# Substitutions in a minibinder against a Porphyromonas ferritin-like protein

Let's begin with the surface our binder covers: a largely helical face of a ferritin-like domain-containing protein from Porphyromonas, where valines, phenylalanines and a methionine lie among lysines and glutamates. Every structure and outcome here is a model's prediction, plausible but untested by experiment.

Here is the target, possibly one domain of the protein: MPTEFGSVADVFTKVYEHECLVTSKIEEMVGIASQERDMASQDFFWKYIREQVEEEDTASSIIDRIKLSREQSLIFLDEELAKV

And here is our starting binder, 84 residues forming three helices: DEEELEEILKNMKILKEYLKLLEEILEESEKIIEYLKEIIEEGKENLRSEKIRELIKEKINRIKGMIKIIEKIEKIIIKIIEEQ

A model of the two together, with the target as the first chain:
């Protein structure tokens, strides 16, 4: 079994990868809307891309804080994640 | 009128492409939810941090919210296709 911090980082890496997948599919819909000059759909999908960028940034920040805490106790990690 | 029929068929093709991409998002979202649920269940011994567990539960809830929104959008698109 990987270290306790490695396992937690793997979980949030998978969350990050999921968020990137969702963004990719929405970007495909934006591409279709742009090619077909469907401005209403394009505006609608861009809103969700902005939200996905925030979700990706949140997941990435959690991963970074876990990596910074890998030599620290779980109590210290809890305190770092409370700042997210 | 041949031009009007062509526009209707083009719009239906675009809507079906949106449905396909939305279904792919739903499928992957359900997979990540099941993964995260297994991590919480298995991780009662390996994820002792309550903050980490709450972050995972919060992510599950956010993904469930996204699924509900996508399902509503799919219902609207399907109804539009059926009324063509």
């Amino acid at each position: 079994m990987p270290t306790e911090f490695g396992s937690v980082a793997d979980v949030f890496t998978k969350v990050y990868e999921h968020e990137c997948l969702v963004t990719s599919k929405i970007e495909e819909m934006v591409g279709i809307a742009s090619q077909e000059r469907d401005m209403a759909s394009q505006d609608f999908f861009w809103k969700y891309i902005r939200e996905q960028v925030e979700e990706e940034d949140t997941a990435s920040s959690i991963i970074d804080r876990i990596k910074l805490s890998r030599e620290q106790s779980l109590i210290f990690l809890d305190e770092e994640l409370a700042k997210v | 009128d041949e031009e009007e029929l062509e526009e209707i068929l083009k719009n239906m093709k675009i809507l079906k492409e949106y449905l396909k991409l939305l279904e792919e998002i739903l499928e992957e979202s359900e997979k990540i939810i099941e993964y995260l649920k297994e991590i919480i269940e298995e991780g009662k011994e390996n994820l002792r941090s309550e903050k980490i567990r709450e972050l995972i539960k919060e992510k599950i809830n956010r993904i469930k919210g996204m699924i509900k929104i996508i399902e509503k959008i799919e219902k609207i698109i399907i109804k539009i296709i059926e009324e063509q």

Each round alters the binder and compares it with the baseline, the best design so far.

## R48→V and S49→L

We start in the loop before the binder's third helix, where R48 rests on target L74 and S49 hydrogen-bonds to target D78. Replacing them with valine and leucine is predicted to impair binding. No reliable pose emerges, so we can't tell which substitution matters, and we keep the baseline.

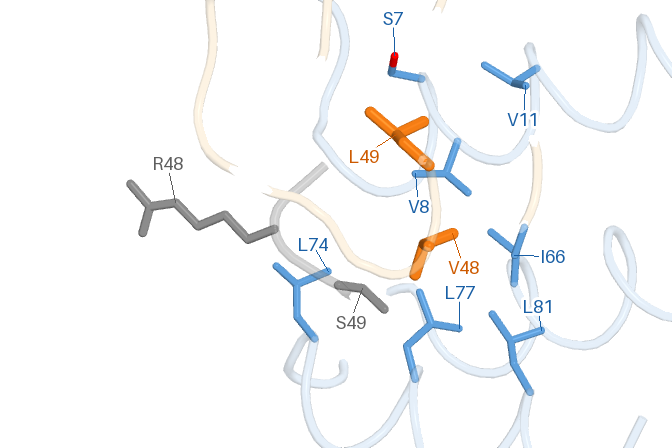
R48→V and S49→L on the earlier pose near target L74 and L77, with old side chains gray, new ones orange and target residues blue. Each close-up shows one of several predicted models, with close polar atoms joined by dashes; the discussion ignores those that don't recur across predictions.

## L55→Y

Binder L55, in the third helix, packs against target F12 and L81. With tyrosine, predicted affinity is about the same. The ring meets target I62 instead, while nearby contacts with target L77, D78 and L81 disappear. It looks like an even trade, and we leave it.

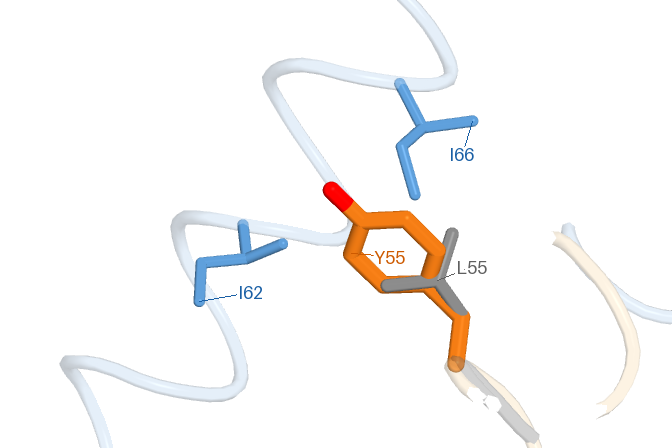
L55→Y near target I62 and I66, with the old binder on the new pose.

## L36→R and L55→S

Now binder L55 becomes serine, while second-helix L36, which touches target V15, becomes arginine. The modelled interaction gets weaker. The binder sits differently, with R36 reaching target I32 and E36, and S55 finding no lasting partner. Losing hydrophobic side chains may have loosened the original arrangement, which we retain.

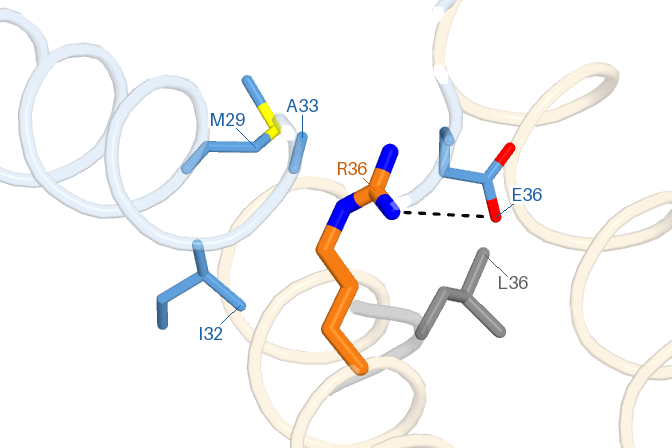
L36→R near target I32 and E36, with the old binder on the new pose.

## I25→V and Y35→L

Along the binder's second helix, I25 lies against target V22 and K25, and Y35 against target V11 and K14. We shrink both, and predicted affinity decreases sharply. The model can't place this variant confidently. Smaller side chains might leave gaps at either site, so the baseline stands.

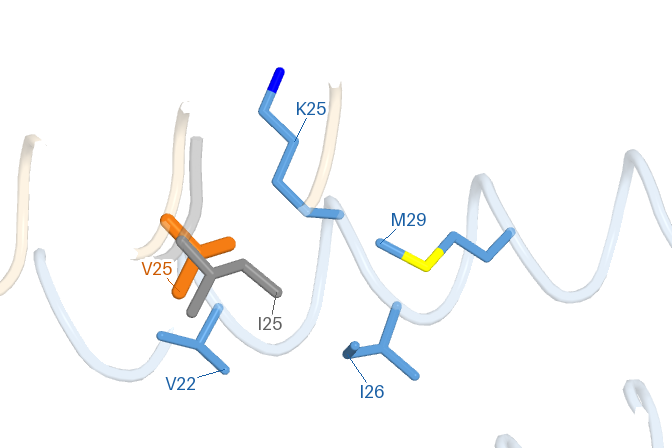
I25→V beside target V22, K25 and M29.

## I14→N and R48→Y

This round changes both binder loops. I14, against target E36, becomes asparagine, and R48, against target L74, becomes tyrosine. Together they are predicted to improve binding greatly.

N14 settles on target I32, while Y48 packs on target V8 and hydrogen-bonds to target S7. Binder L5 and M12 also gain contact with target F44, though binder I52 leaves target L77. Better seating at both ends may explain the gain, but we can't divide the credit. This pair enters the baseline.

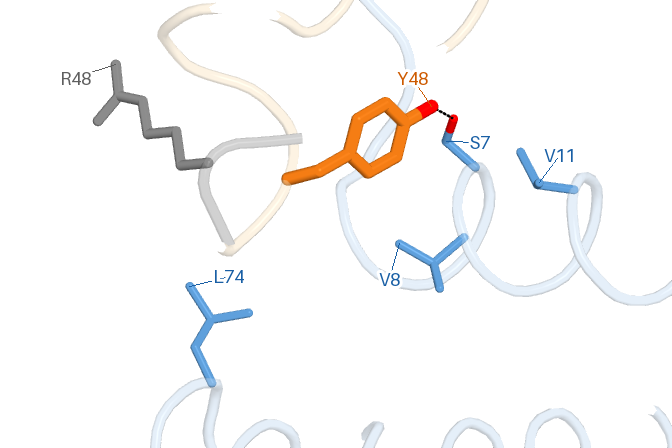
R48→Y among target S7, V8, V11 and L74.

## Y18→D

Y18, in the binder's second helix, covers target M29, I32 and F45. With aspartate, the modelled interaction gets much weaker, and no dependable pose remains. A short, charged side chain probably suits this hydrophobic patch poorly. Tyrosine stays.

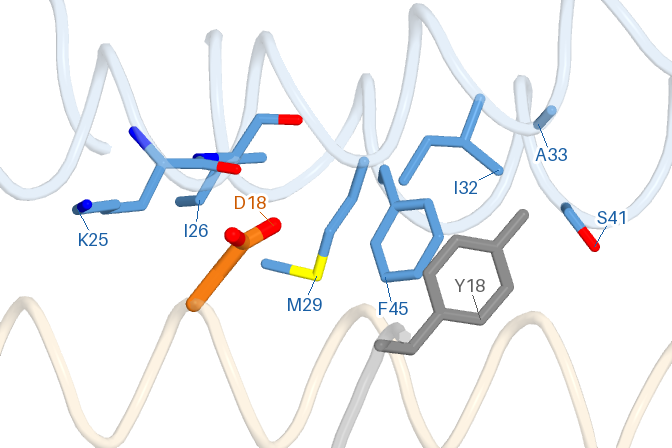
Y18→D on the earlier pose, near target M29, I32 and F45.

## L21→F

One turn along, binder L21 contacts target E28 and M29. Phenylalanine here is predicted to impair binding severely. Without a trustworthy pose we can only guess that the rigid ring is too bulky. We keep leucine.

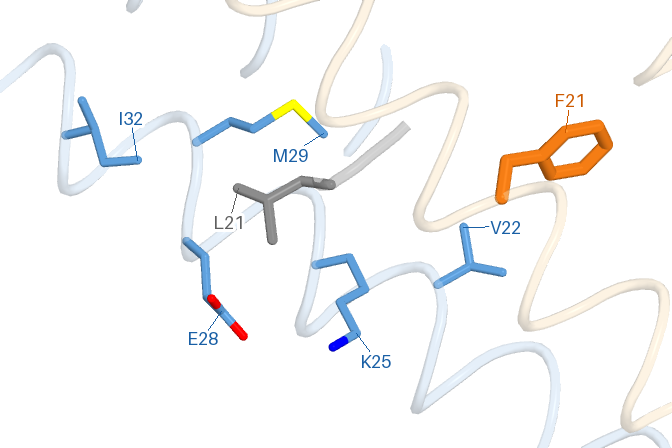
L21→F on the earlier pose, near target E28 and M29.

## Y48→F

Back in the loop, binder Y48 touches target V8 and hydrogen-bonds to target S7. Removing its hydroxyl leaves predicted affinity essentially unchanged. Phenylalanine packs on both residues, suggesting that the hydrogen bond is dispensable. With nothing gained, tyrosine remains.

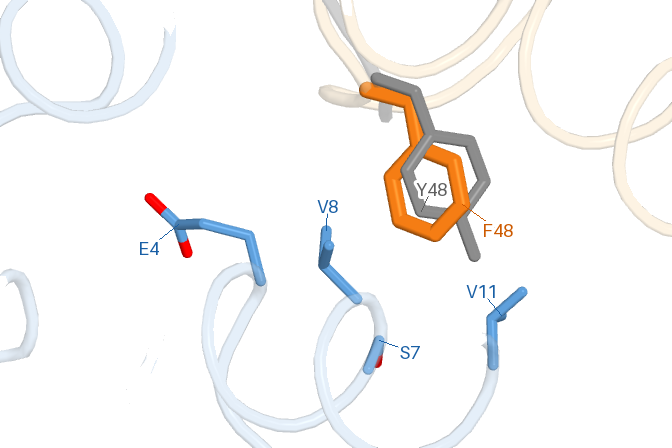
Y48→F beside target S7 and V8.

## I8→Y and N14→E

Binder I8, in the first helix, just grazes target F44, and loop residue N14 rests on target I32. With tyrosine and glutamate in their places, predicted affinity decreases steeply. The pose is uncertain. Target E36 and D38 might repel the glutamate, or the ring might crowd the interface. Neither substitution is kept.

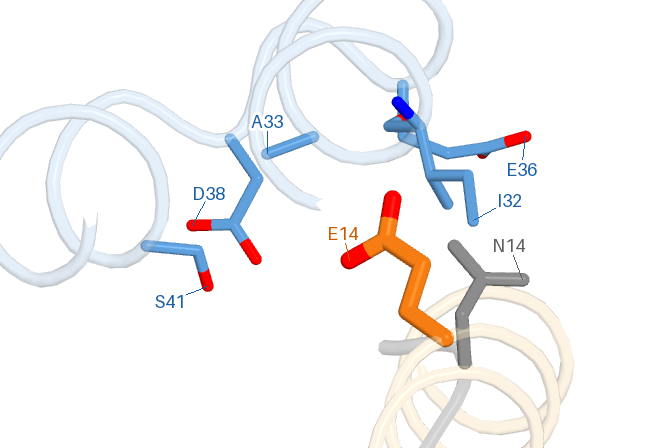
N14→E on the earlier pose, near target I32, E36 and D38.

## I25→K

Next, lysine replaces binder I25, which packs on target V22 and K25. The modelled interaction becomes far weaker, with no convincing pose. Burying a positive charge beside a target lysine is a likely problem, and we hold on to isoleucine.

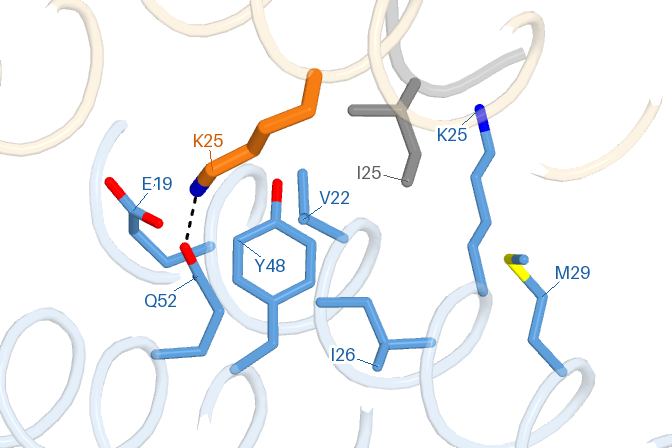
I25→K near target V22, K25 and I26.

## I8→S

We return to binder I8 and its glancing contact with target F44, trying serine. Predicted affinity barely moves. Serine has no steady partner, while binder N14 gains a hydrogen bond to target E36. The isoleucine seems to contribute little here, but the baseline stays.

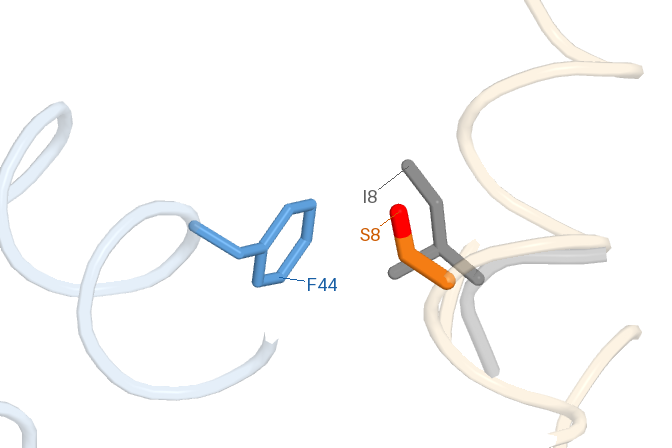
I8→S beside target F44.

## M12→A and Y35→W

Binder M12, in the first loop, touches target S41, F44 and F45, and Y35 lies on target V11 and K14. Alanine and tryptophan together are predicted to improve binding.

A12 only brushes the target, but binder I8 now reaches target A40, and binder N14 hydrogen-bonds to target E36. W35 keeps the tyrosine's partners. The larger ring may cover them better, or alanine may let the first helix settle. We carry both forward.

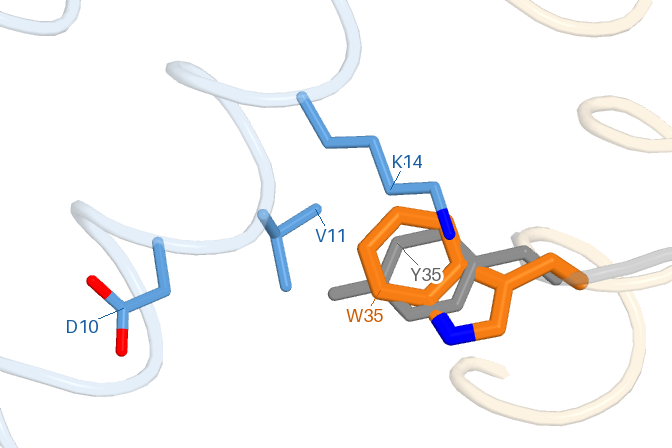
Y35→W beside target V11 and K14.

## L9→Q and E42→V

These binder positions are peripheral: first-helix L9 skims target S41, and second-helix E42 skims target M1. With glutamine and valine, predicted affinity decreases dramatically. Neither new residue holds a contact, and the links just gained to target A40 and E36 vanish while others appear. The contacts hardly explain so large a drop. We discard the pair.

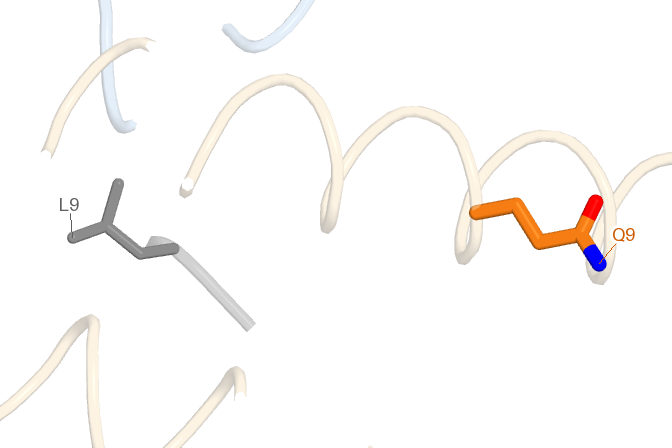
L9→Q, with the old binder on the new pose and no target residue close enough to draw.

## Y18→I

In the current baseline, binder Y18 covers target M29, I32 and F45 and hydrogen-bonds to the backbone of target A33. Isoleucine makes the modelled interaction weaker. It keeps M29 and F45 but loses I32 and the hydrogen bond, so hydrophobicity alone seems insufficient. We pass on it.

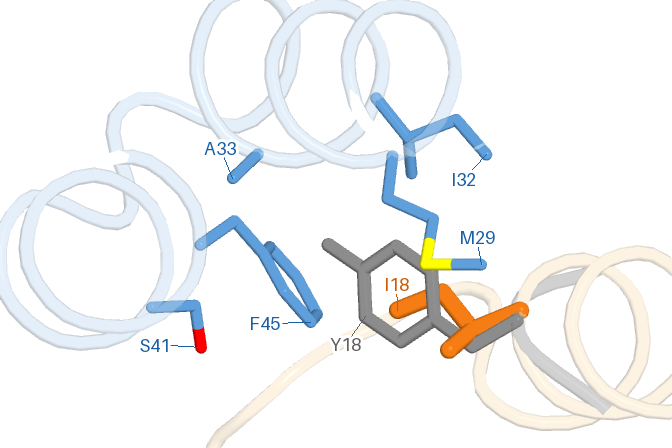
Y18→I among target M29, I32, A33 and F45.

## Y18→W and I25→L

Now tryptophan takes that same binder position, while I25, against target V22 and K25, becomes leucine. The combination is predicted to impair binding. W18 touches more of the target and hydrogen-bonds to the backbone of target M29. L25 keeps its partners, but binder E24 stops packing on target K25. Either new shape might fit less comfortably, and we adopt neither.

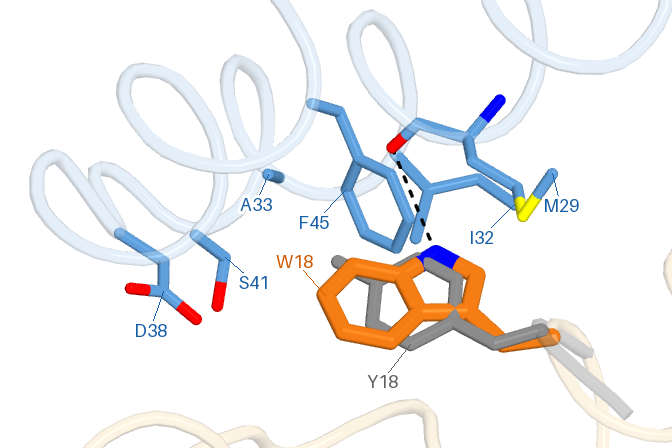
Y18→W among target M29, I32, S41 and F45.

## I32→F

The binder's own I32, in the second helix, meets target K14, V15 and H18. With phenylalanine, the modelled interaction gets stronger. The partners are unchanged, although binder L36 loses target V15. The broad ring probably covers the valine, histidine and lysine stem more fully. This becomes our baseline.

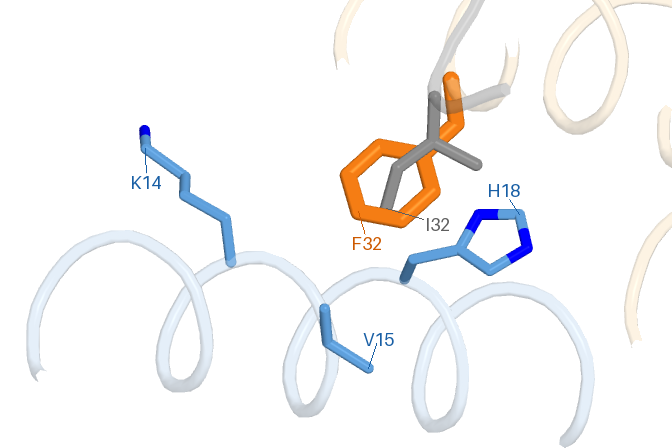
I32→F against target K14, V15 and H18.

## L47→V

Binder L47, a loop residue, leans on target E4. Valine makes little difference to predicted affinity. It loses that contact, and binder Y48 loses its hydrogen bond to target S7, suggesting that neither matters much. Leucine stays.

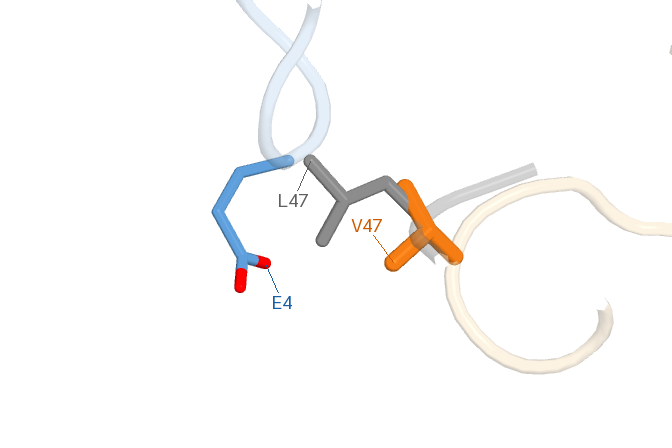
L47→V near target E4.

## E28→W and Y48→L

Binder E28, in the second helix, packs on target L21, and binder Y48 engages target S7 and V8. With tryptophan and leucine, predicted affinity decreases. W28 adds target K25, but L48 scarcely reaches target V8. Losing the loop's ring may outweigh the new contacts, though tryptophan could also be responsible. The baseline holds.

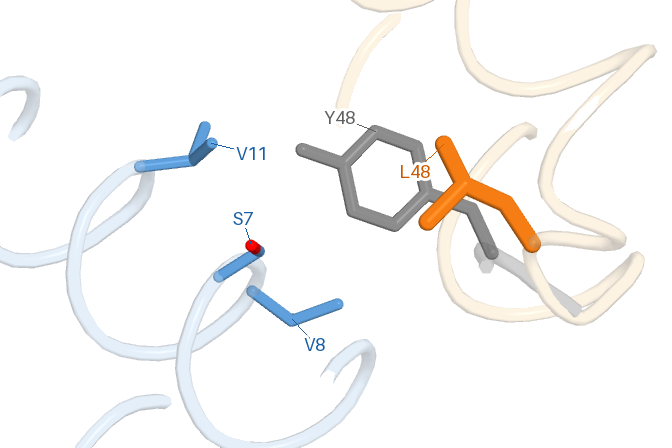
Y48→L near target S7, V8 and V11.

## K59→M

In the third helix, binder K59 packs on target V15 and forms salt bridges with target E19 and E55. Methionine is predicted to impair binding heavily. It packs on target F12, V15 and I62, but that apparently can't compensate for leaving the glutamates without their lysine. We retain K59.

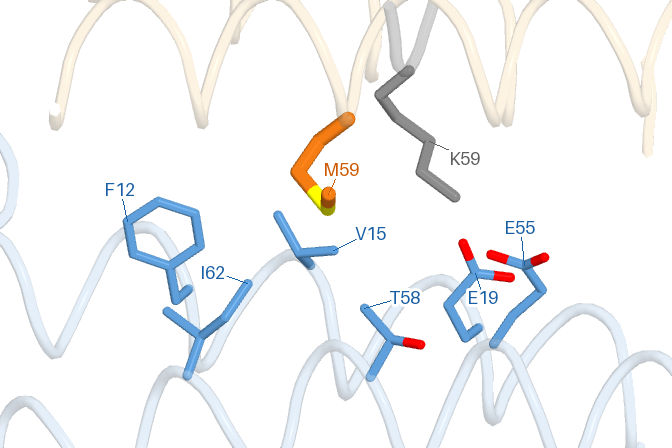
K59→M among target F12, V15, E19 and E55.

## The resulting design

Our best design carries M12→A, I14→N, I32→F, Y35→W and R48→Y. Its predicted affinity is far above the starting binder's, and its interface is modelled with confidence.

Here is its sequence: DEEELEEILKNAKNLKEYLKLLEEILEESEKFIEWLKEIIEEGKENLYSEKIRELIKEKINRIKGMIKIIEKIEKIIIKIIEEQ

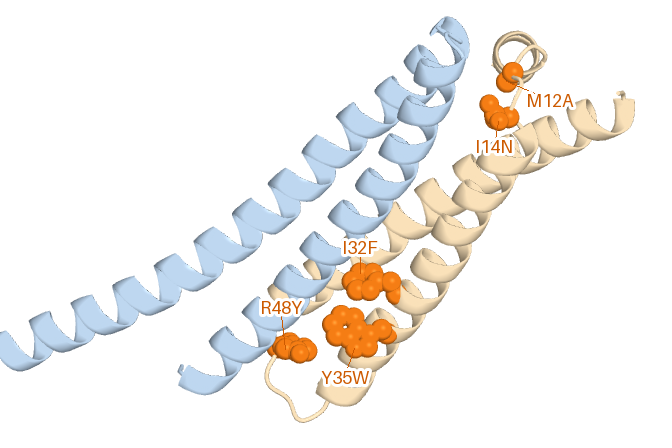
The final complex, with the target pale blue, the binder pale orange and side chains that differ from the start as orange spheres.

## What this target wants

The predictions favor well-fitted hydrophobic side chains along the binder's second helix: tyrosine at 18 over target M29, I32 and F45, leucine at 21 beside target M29, isoleucine at 25 against target V22, and phenylalanine at 32 across target K14, V15 and H18. On the third helix, they favor lysine at 59, facing target E19 and E55.

Other preferences come from paired substitutions and are less certain: tryptophan at binder position 35 with alanine at 12, and asparagine at 14 with an aromatic ring at 48, over target V8. There, phenylalanine serves about as well as tyrosine.

The predictions argue against charge at binder positions 18 and 25, extra bulk at 21, and trading the charge at 59 for hydrophobic packing. And they caution us against equating more contacts with a better fit, or assuming that a residue at the edge is free to change.